The starting design was an antibody Fv directed at a DUF6881 domain-containing protein from Pseudomonadota. All structures and outcomes came from computational prediction and scoring, not laboratory measurement.

Target sequence: MSSYIYSKWHNSPENYPVEFYSELNNDRFETRKVEIFKDGSLGFASQKASSKTTKLGIAAVPPLNEIANQAEFDIKTITPQQFEAKWKEATEK

Starting design: VH: EVQLVQSGAEVKKPGSSVKVSCKASGGSLSKYALSWVRQAPGQGLEWMGVIYRNFRNTDYAQKFQGRVTITADESTSTAYMELSSLRSEDTAVYYCAREERWLYPDYFAYWGQGTLVTVSS VL: NFMLTQPHSVSESPGKTVTISCTRSSGNIEGDLVQWYQQRPGSAPTTVIYRNNKRPSGVPDRFSGSIDSSSNSASLTISGLKTEDEADYYCQSVDLDSWYVVFGGGTKLTVL

Predicted complex (target, then binder):
Amino acid sequence: MSSYIYSKWHNSPENYPVEFYSELNNDRFETRKVEIFKDGSLGFASQKASSKTTKLGIAAVPPLNEIANQAEFDIKTITPQQFEAKWKEATEK
Amino acid sequence: EVQLVQSGAEVKKPGSSVKVSCKASGGSLSKYALSWVRQAPGQGLEWMGVIYRNFRNTDYAQKFQGRVTITADESTSTAYMELSSLRSEDTAVYYCAREERWLYPDYFAYWGQGTLVTVSS
Amino acid sequence: NFMLTQPHSVSESPGKTVTISCTRSSGNIEGDLVQWYQQRPGSAPTTVIYRNNKRPSGVPDRFSGSIDSSSNSASLTISGLKTEDEADYYCQSVDLDSWYVVFGGGTKLTVL
Repeated sequence: MSSYIYSKWHNSPENYPVEFYSELNNDRFETRKVEIFKDGSLGFASQKASSKTTKLGIAAVPPLNEIANQAEFDIKTITPQQFEAKWKEATEK
Repeated sequence: EVQLVQSGAEVKKPGSSVKVSCKASGGSLSKYALSWVRQAPGQGLEWMGVIYRNFRNTDYAQKFQGRVTITADESTSTAYMELSSLRSEDTAVYYCAREERWLYPDYFAYWGQGTLVTVSS
Repeated sequence: NFMLTQPHSVSESPGKTVTISCTRSSGNIEGDLVQWYQQRPGSAPTTVIYRNNKRPSGVPDRFSGSIDSSSNSASLTISGLKTEDEADYYCQSVDLDSWYVVFGGGTKLTVL
């Protein structure tokens, strides 16, 4: 059963995203991801396809309370519908 | 507390193979990416490759492609690096190192103590 | 692919400040994250700076990291030098196209 999270990275480096929408499997590895860059452009990744520089993370996403203790990130759970809307935006054009 | 404990020093002949182990304590190894990095005497750090995503994926530096194999066993929380067709230039300390973050690769938070492999005739 | 170039050695007196450079050969330094490792003789490396300018818990605030886009370089600055800071220092980044890890050549810091 998949879970869905949203992350915001405060003061991320220039080529790195500001915001992330992630679909996670039971082991908390990303199965799909949307990245939002500082210029508003979108990147996406899945097992099958990805945009130029977006790739699925190589380590499992830790529990949210461990991430929320880091001042540079905001993180929360989101609905599958919220993820899918962003996924369609990133992959349709 | 996460610790990475490696197997002991080895002396090998040219043309043989070596397999170095790296055992994790204090957490699941399969949740993280684990790299192997070597350092020849008096030289810098050289990345060899990585195992990741539940040990299902490996990537190797081109210099070592075809000679290095990285594997792992979740039941023992142990990773392995095997280097074949050894040459004297492969004399080095071999380190395992674990990436901490779920984002793109960023830094190695935990390092094993290193394993000296000496290749001599 | 890119290389990270460091000076072979630097030296400075206790109490003073030293800066170790890490110059990227191609692509923009500010586009990727830079880490810094300290390695004392006979020991494994330890992280002193990650994500350009962050310190892991336990690393003193006299260690700092910075990025200079005009010289296409990262820098590790150590203020209030102590004899225990004598070590080799490596910068590290990742090639985002290949995800290969790239280390700088290393800098030997001598505290005289």

With residues numbered sequentially along each chain, the Fv sat over the target loop running from K55 to P62. Heavy-chain A33, Y52, R53 and P105 and light-chain W99 gathered around target I58, while heavy-chain W102 lay along the end of that loop. A second target loop, from P13 to Y16, met light-chain E30, G31, L33 and L96 and heavy-chain Y104. This Fv served as the first working design, the reference against which a mutant was judged.

## Heavy-chain S30M

The heavy-chain S30M substitution in CDR-H1 was predicted to make little difference and was not kept. Serine had only grazed target F29, and methionine did the same, so the longer, more hydrophobic side chain found no further surface to bury.

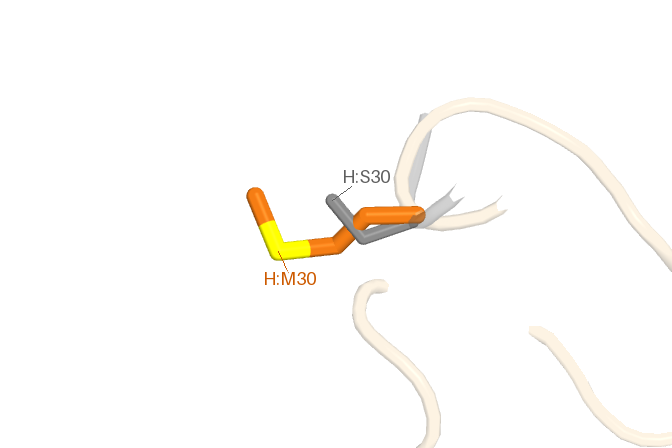
Heavy-chain S30M, with the old side chain in gray and the new in orange; target residues, blue in close-ups, are too distant to appear here. Here and below, any dashes link polar atoms that lie close in one sampled model; the text follows the consensus of the predictions, so the two can differ.

## Light-chain W99E

Light-chain W99E, in CDR-L3, scored level with the working design and was set aside. Tryptophan had rested against target K55 and I58, whereas glutamate formed a salt bridge with K55. Heavy-chain Y104 also gained a hydrogen bond to target E35. The new polar interactions may have offset the lost packing.

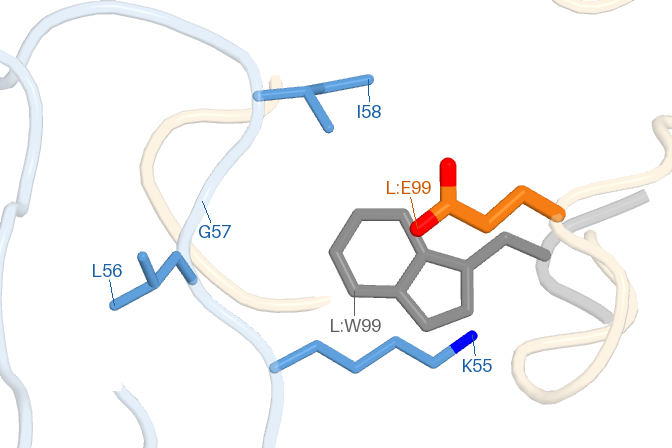
Light-chain W99E beside target K55, L56, G57 and I58.

## Heavy-chain R53L

The heavy-chain R53L mutant underperformed in silico and was dropped. From CDR-H2, arginine had lain against target F29, L56 and I58 and hydrogen-bonded to the backbone of target E30 and G57. Leucine held no stable contact with the target. Arginine combines a long aliphatic stem with a hydrogen-donating tip, and a shorter hydrocarbon apparently replaced neither.

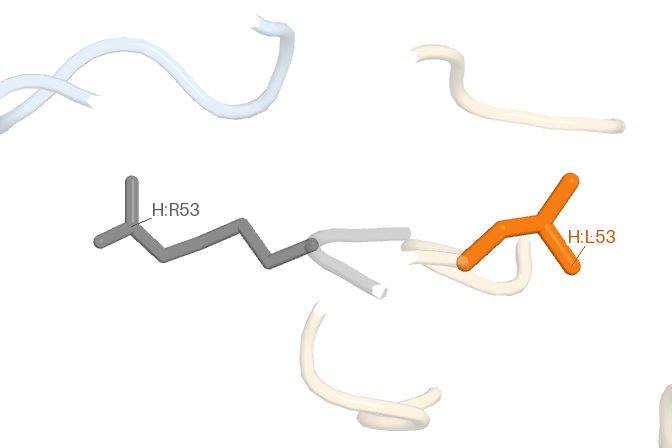
Heavy-chain R53L, with the old binder superposed on the new pose and no target residue near enough to draw.

## Heavy-chain R53H

Heavy-chain R53H was expected to give a weaker binder, so arginine stayed. Histidine preserved the contact with target F29 but lost L56, I58 and the backbone hydrogen bonds. Although its ring can donate a hydrogen bond, it probably lacked the reach to do so here.

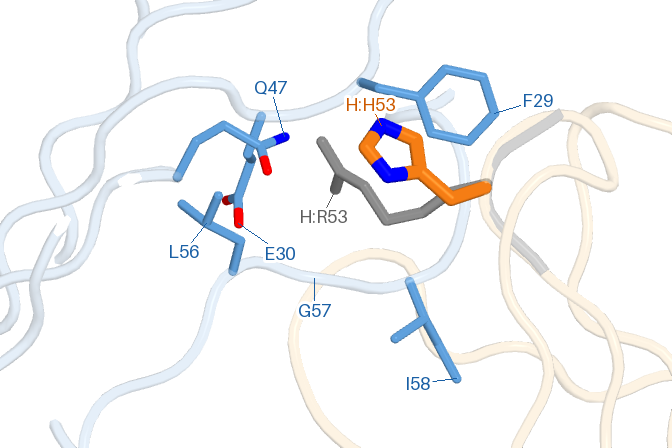
Heavy-chain R53H with target F29, E30, L56, G57 and I58.

## Heavy-chain W102F

In CDR-H3, heavy-chain W102F was predicted to be harmless, but offered no advantage and was not adopted. Phenylalanine covered the same target residues as tryptophan, namely A59, V61, P62 and the helical I67, and heavy-chain Y104 picked up a contact with target F73. In this background, a smaller aromatic ring seemed sufficient for the hydrophobic patch.

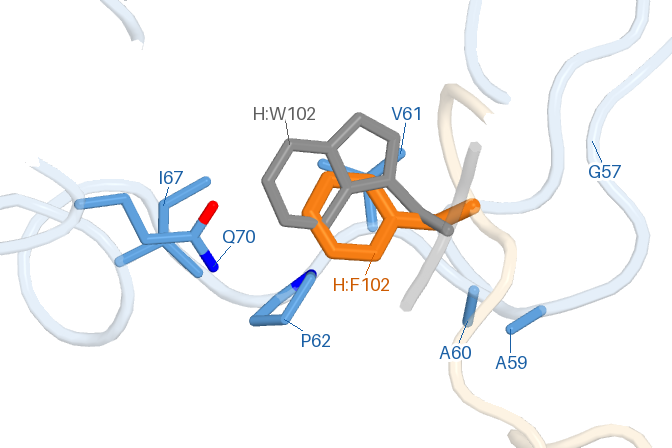
Heavy-chain W102F with target A59, V61, P62 and I67.

## Heavy-chain R53P/P105R

The heavy-chain R53P/P105R mutant scored far below the working design and was discarded. Proline at position 53 touched target F29, I58 and A59 but could not supply arginine's hydrogen bonds. In CDR-H3, arginine at position 105 met target I58, as proline had. Heavy-chain K31 also lost its main-chain hydrogen bond with target A60. Adding a proline to one loop and removing one from another may have disturbed both, although the effects could not be separated.

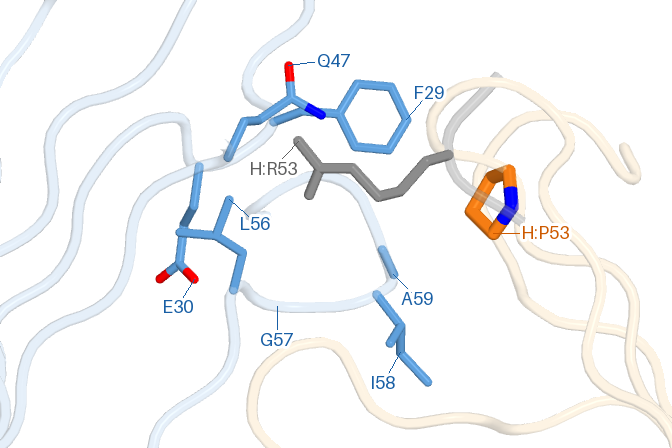
Heavy-chain R53P with target F29, E30, G57, I58 and A59.

## Light-chain S98D

Light-chain S98D left the score essentially unchanged and was not carried forward. Both serine and aspartate at this CDR-L3 position made only glancing contact with target K55. Placing an acid near the lysine was not enough to produce a salt bridge.

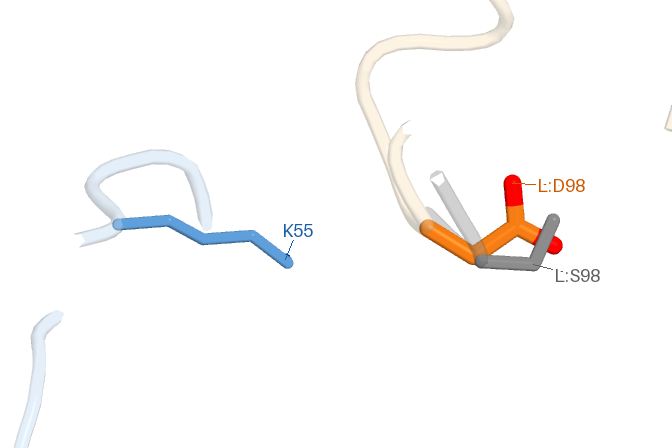
Light-chain S98D near target K55.

## Light-chain E30A

The light-chain E30A mutant outperformed the working design in silico and replaced it. The CDR-L1 glutamate had stood close to target E14, bringing negative charges together. Alanine made no lasting contact of its own, so the benefit plausibly came from relief of that repulsion. A hydrogen bond from heavy-chain Y104 to target E35 also appeared, but it had been seen in mutants that brought no gain.

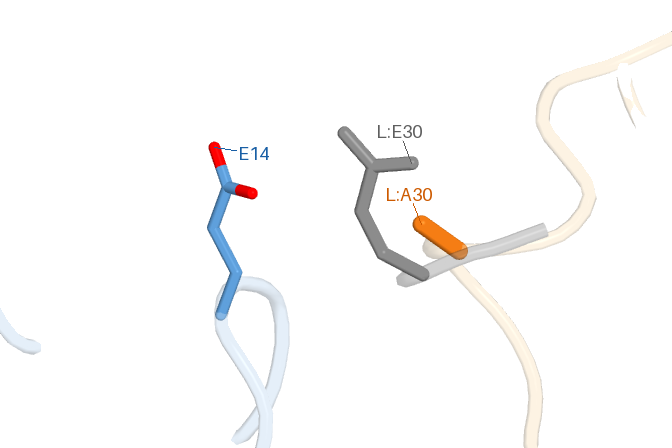
Light-chain E30A near target E14.

## Heavy-chain L103R with light-chain D32Y

Together, heavy-chain L103R and light-chain D32Y were predicted to be helpful, and both entered the working design. In CDR-H3, leucine had contacted target F20 and F73; arginine retained F20 and added a hydrogen bond to target S7. In CDR-L1, aspartate had merely brushed target Y16, whereas tyrosine hydrogen-bonded to target N15, as did the backbone of neighboring light-chain G31. Each longer side chain thus reached a polar partner, and the gain could not be assigned to either alone.

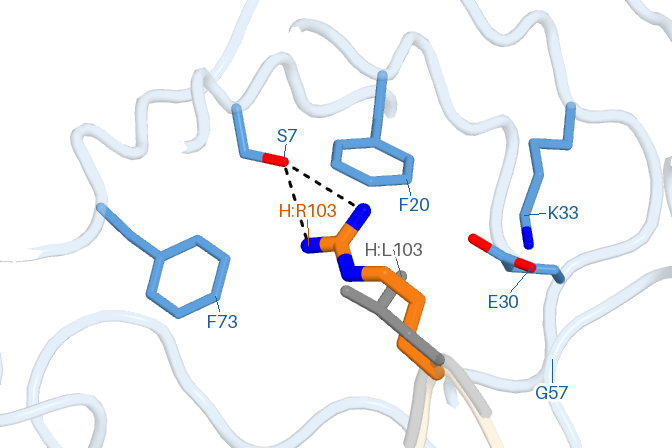
Heavy-chain L103R with target S7, F20, K33 and F73.

## Light-chain S98T

By the score, light-chain S98T was on a par with the working design, which kept its serine. In this background serine took part in a backbone hydrogen bond with target K55, while threonine only skimmed that residue. Light-chain K54 also lost its packing against target E72. Neither interaction appeared to carry much weight.

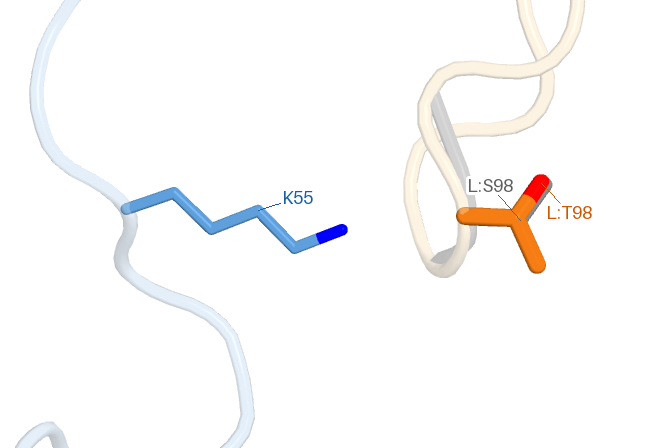
Light-chain S98T near target K55.

## Heavy-chain R53N with light-chain L33V

The mutant combining heavy-chain R53N and light-chain L33V was inferior by the score, and neither substitution was kept. Asparagine made only marginal contact with target F29 and I58, giving up arginine's packing and its hydrogen bonds to the backbone of target E30, G57 and I58. Valine in CDR-L1 preserved leucine's contacts with target W9, P13 and Y16 and added a backbone hydrogen bond to Y16. Given the earlier single substitutions, loss of the arginine was the likelier cause, though valine was not tested alone.

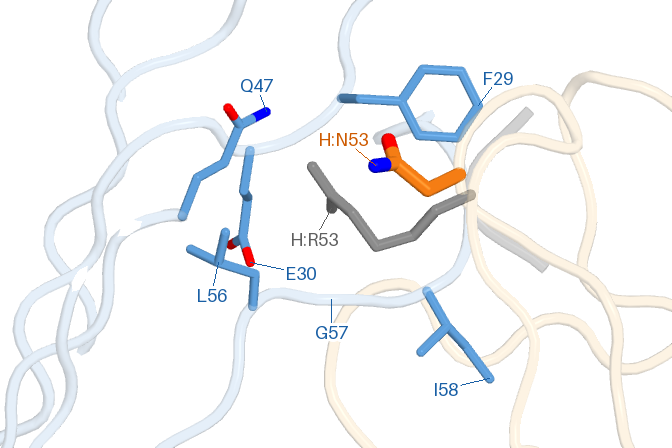
Heavy-chain R53N with target F29, E30, L56, G57 and I58.

## Heavy-chain R103Q

Heavy-chain R103Q was expected to bind about as well as the working design and was not taken up. Glutamine remained against target F20 but lost the hydrogen bond to target S7. This suggested that neither that bond nor the positive charge had contributed much.

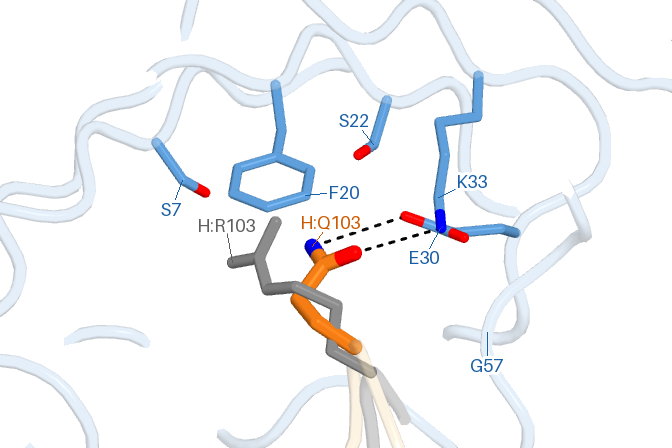
Heavy-chain R103Q with target S7, F20, S22 and K33.

## Heavy-chain R103D

The heavy-chain R103D mutant scored above the working design and took its place. Aspartate gave up the bond to target S7 and the packing against F20, only lightly touching F20, K33, G57 and I58. Elsewhere, heavy-chain W102 gained contact with target F73 and light-chain Y32 settled against target N15, while light-chain K54 lost a salt bridge with target E72.

The aspartate's direct contacts did not explain the gain. Since neutral glutamine had brought no benefit, a negative charge near target K33 may have helped, or the shorter side chain may have let its neighbors fit more closely.

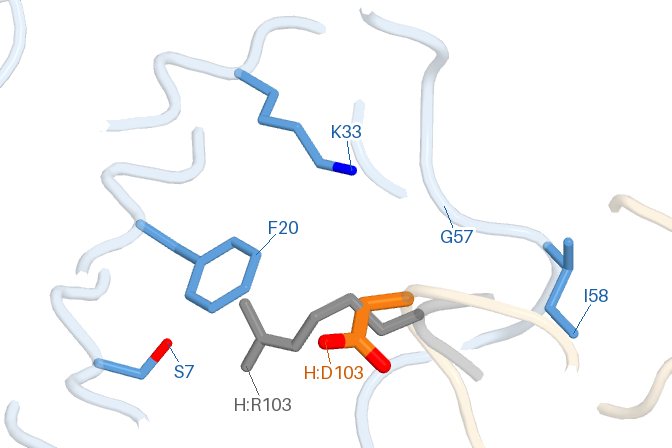
Heavy-chain R103D with target S7, F20, K33, G57 and I58.

## Heavy-chain W102E with light-chain W99Y

Pairing heavy-chain W102E with light-chain W99Y was predicted to be very harmful, and the mutant was rejected. The heavy-chain tryptophan had covered target A59, V61, P62, I67 and F73, with main-chain hydrogen bonds to I58 and A59. Glutamate kept only a faint contact with P62. The light-chain tyrosine held target K55 but no longer reached I58, and heavy-chain E99, R101 and Y104 each lost a packing contact. A carboxylate was probably a poor match for a nonpolar patch that had accepted phenylalanine, but the tyrosine may have shared in the cost.

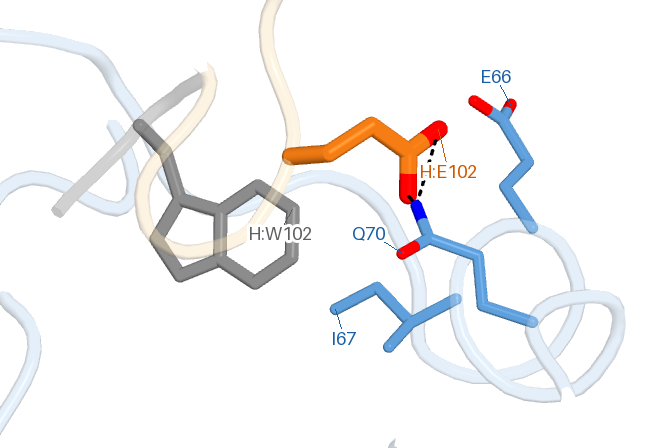
Heavy-chain W102E, with the old binder superposed on the new pose, near target E66, I67 and Q70.

## Light-chain Y32D/S98A

Light-chain Y32D/S98A underperformed by a wide margin in silico and was not retained. Returning position 32 to aspartate exchanged tyrosine's hydrogen bond and packing at target N15 for a contact with Y16. Alanine at position 98, like serine, scarcely met target K55. Because other substitutions at 98 had been neutral, loss of the tyrosine was the more probable cause, although this mutant did not isolate it.

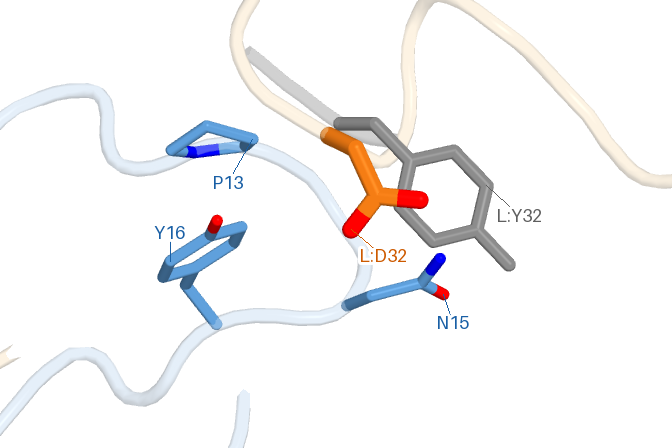
Light-chain Y32D with target P13, N15 and Y16.

## Light-chain W99E revisited

Made in the current working design, light-chain W99E was expected to yield a much weaker binder, and tryptophan was kept. Glutamate lost the contact with target I58 and this time lay against K55 without forming a salt bridge. Heavy-chain E99 also left target I58, and heavy-chain W102 lost its main-chain hydrogen bonds with I58 and A59. These heavy-chain contacts had not featured in the starting design, where the same substitution was neutral. The tryptophan may therefore have come to support a larger network around I58.

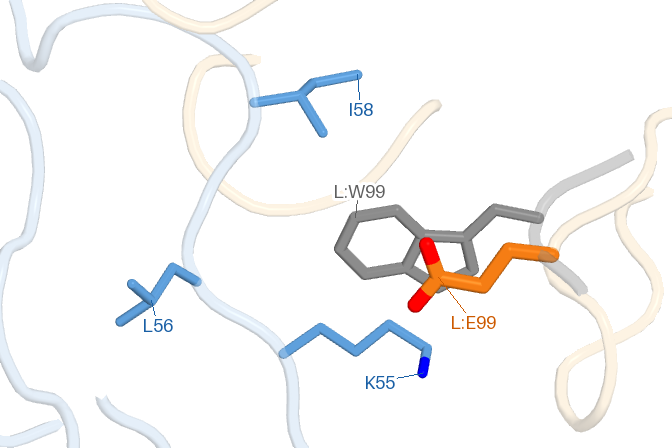
Light-chain W99E with target K55, L56 and I58.

## The final design and the target's preferences

The best design was the one reached with heavy-chain R103D. It differed from the start by heavy-chain L103D and light-chain E30A/D32Y, scored far above it, and had a confidently predicted interface.

Final design: VH: EVQLVQSGAEVKKPGSSVKVSCKASGGSLSKYALSWVRQAPGQGLEWMGVIYRNFRNTDYAQKFQGRVTITADESTSTAYMELSSLRSEDTAVYYCAREERWDYPDYFAYWGQGTLVTVSS VL: NFMLTQPHSVSESPGKTVTISCTRSSGNIAGYLVQWYQQRPGSAPTTVIYRNNKRPSGVPDRFSGSIDSSSNSASLTISGLKTEDEADYYCQSVDLDSWYVVFGGGTKLTVL

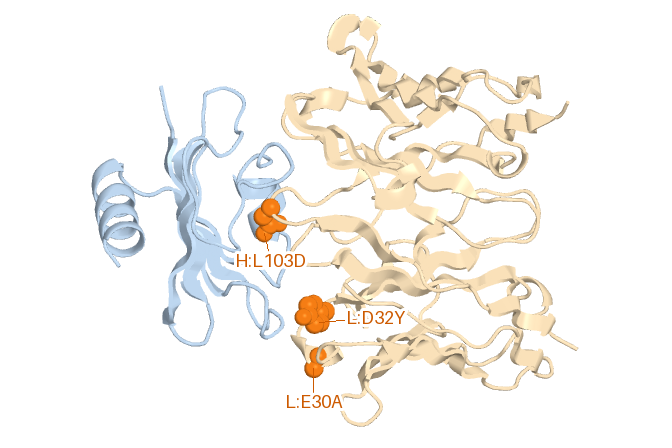
The whole final complex, with the target in pale blue, the binder in pale orange and the side chains that differ from the start as orange spheres.

The predictions favored a binder that enclosed target I58 and hydrogen-bonded to the backbone around it. Heavy-chain position 53 called for arginine, whose reach and hydrogen donors no tested replacement matched. Heavy-chain 102 suited an aromatic ring over target A59, V61, P62 and I67, with phenylalanine equal to tryptophan in the starting background. Light-chain 99 favored tryptophan across target K55 and I58 in the final background.

At the target's P13 to Y16 loop, the predictions preferred a small, uncharged residue at light-chain 30 and, on the evidence of paired substitutions, tyrosine at light-chain 32. Aspartate was preferred to arginine at heavy-chain 103, near target K33, while the single substitutions at heavy-chain 30 and light-chain 98 mattered little. The features to avoid, by these predictions, were an acid facing target E14, a shorter residue in place of heavy-chain R53, and a carboxylate in place of either interface tryptophan in the final design.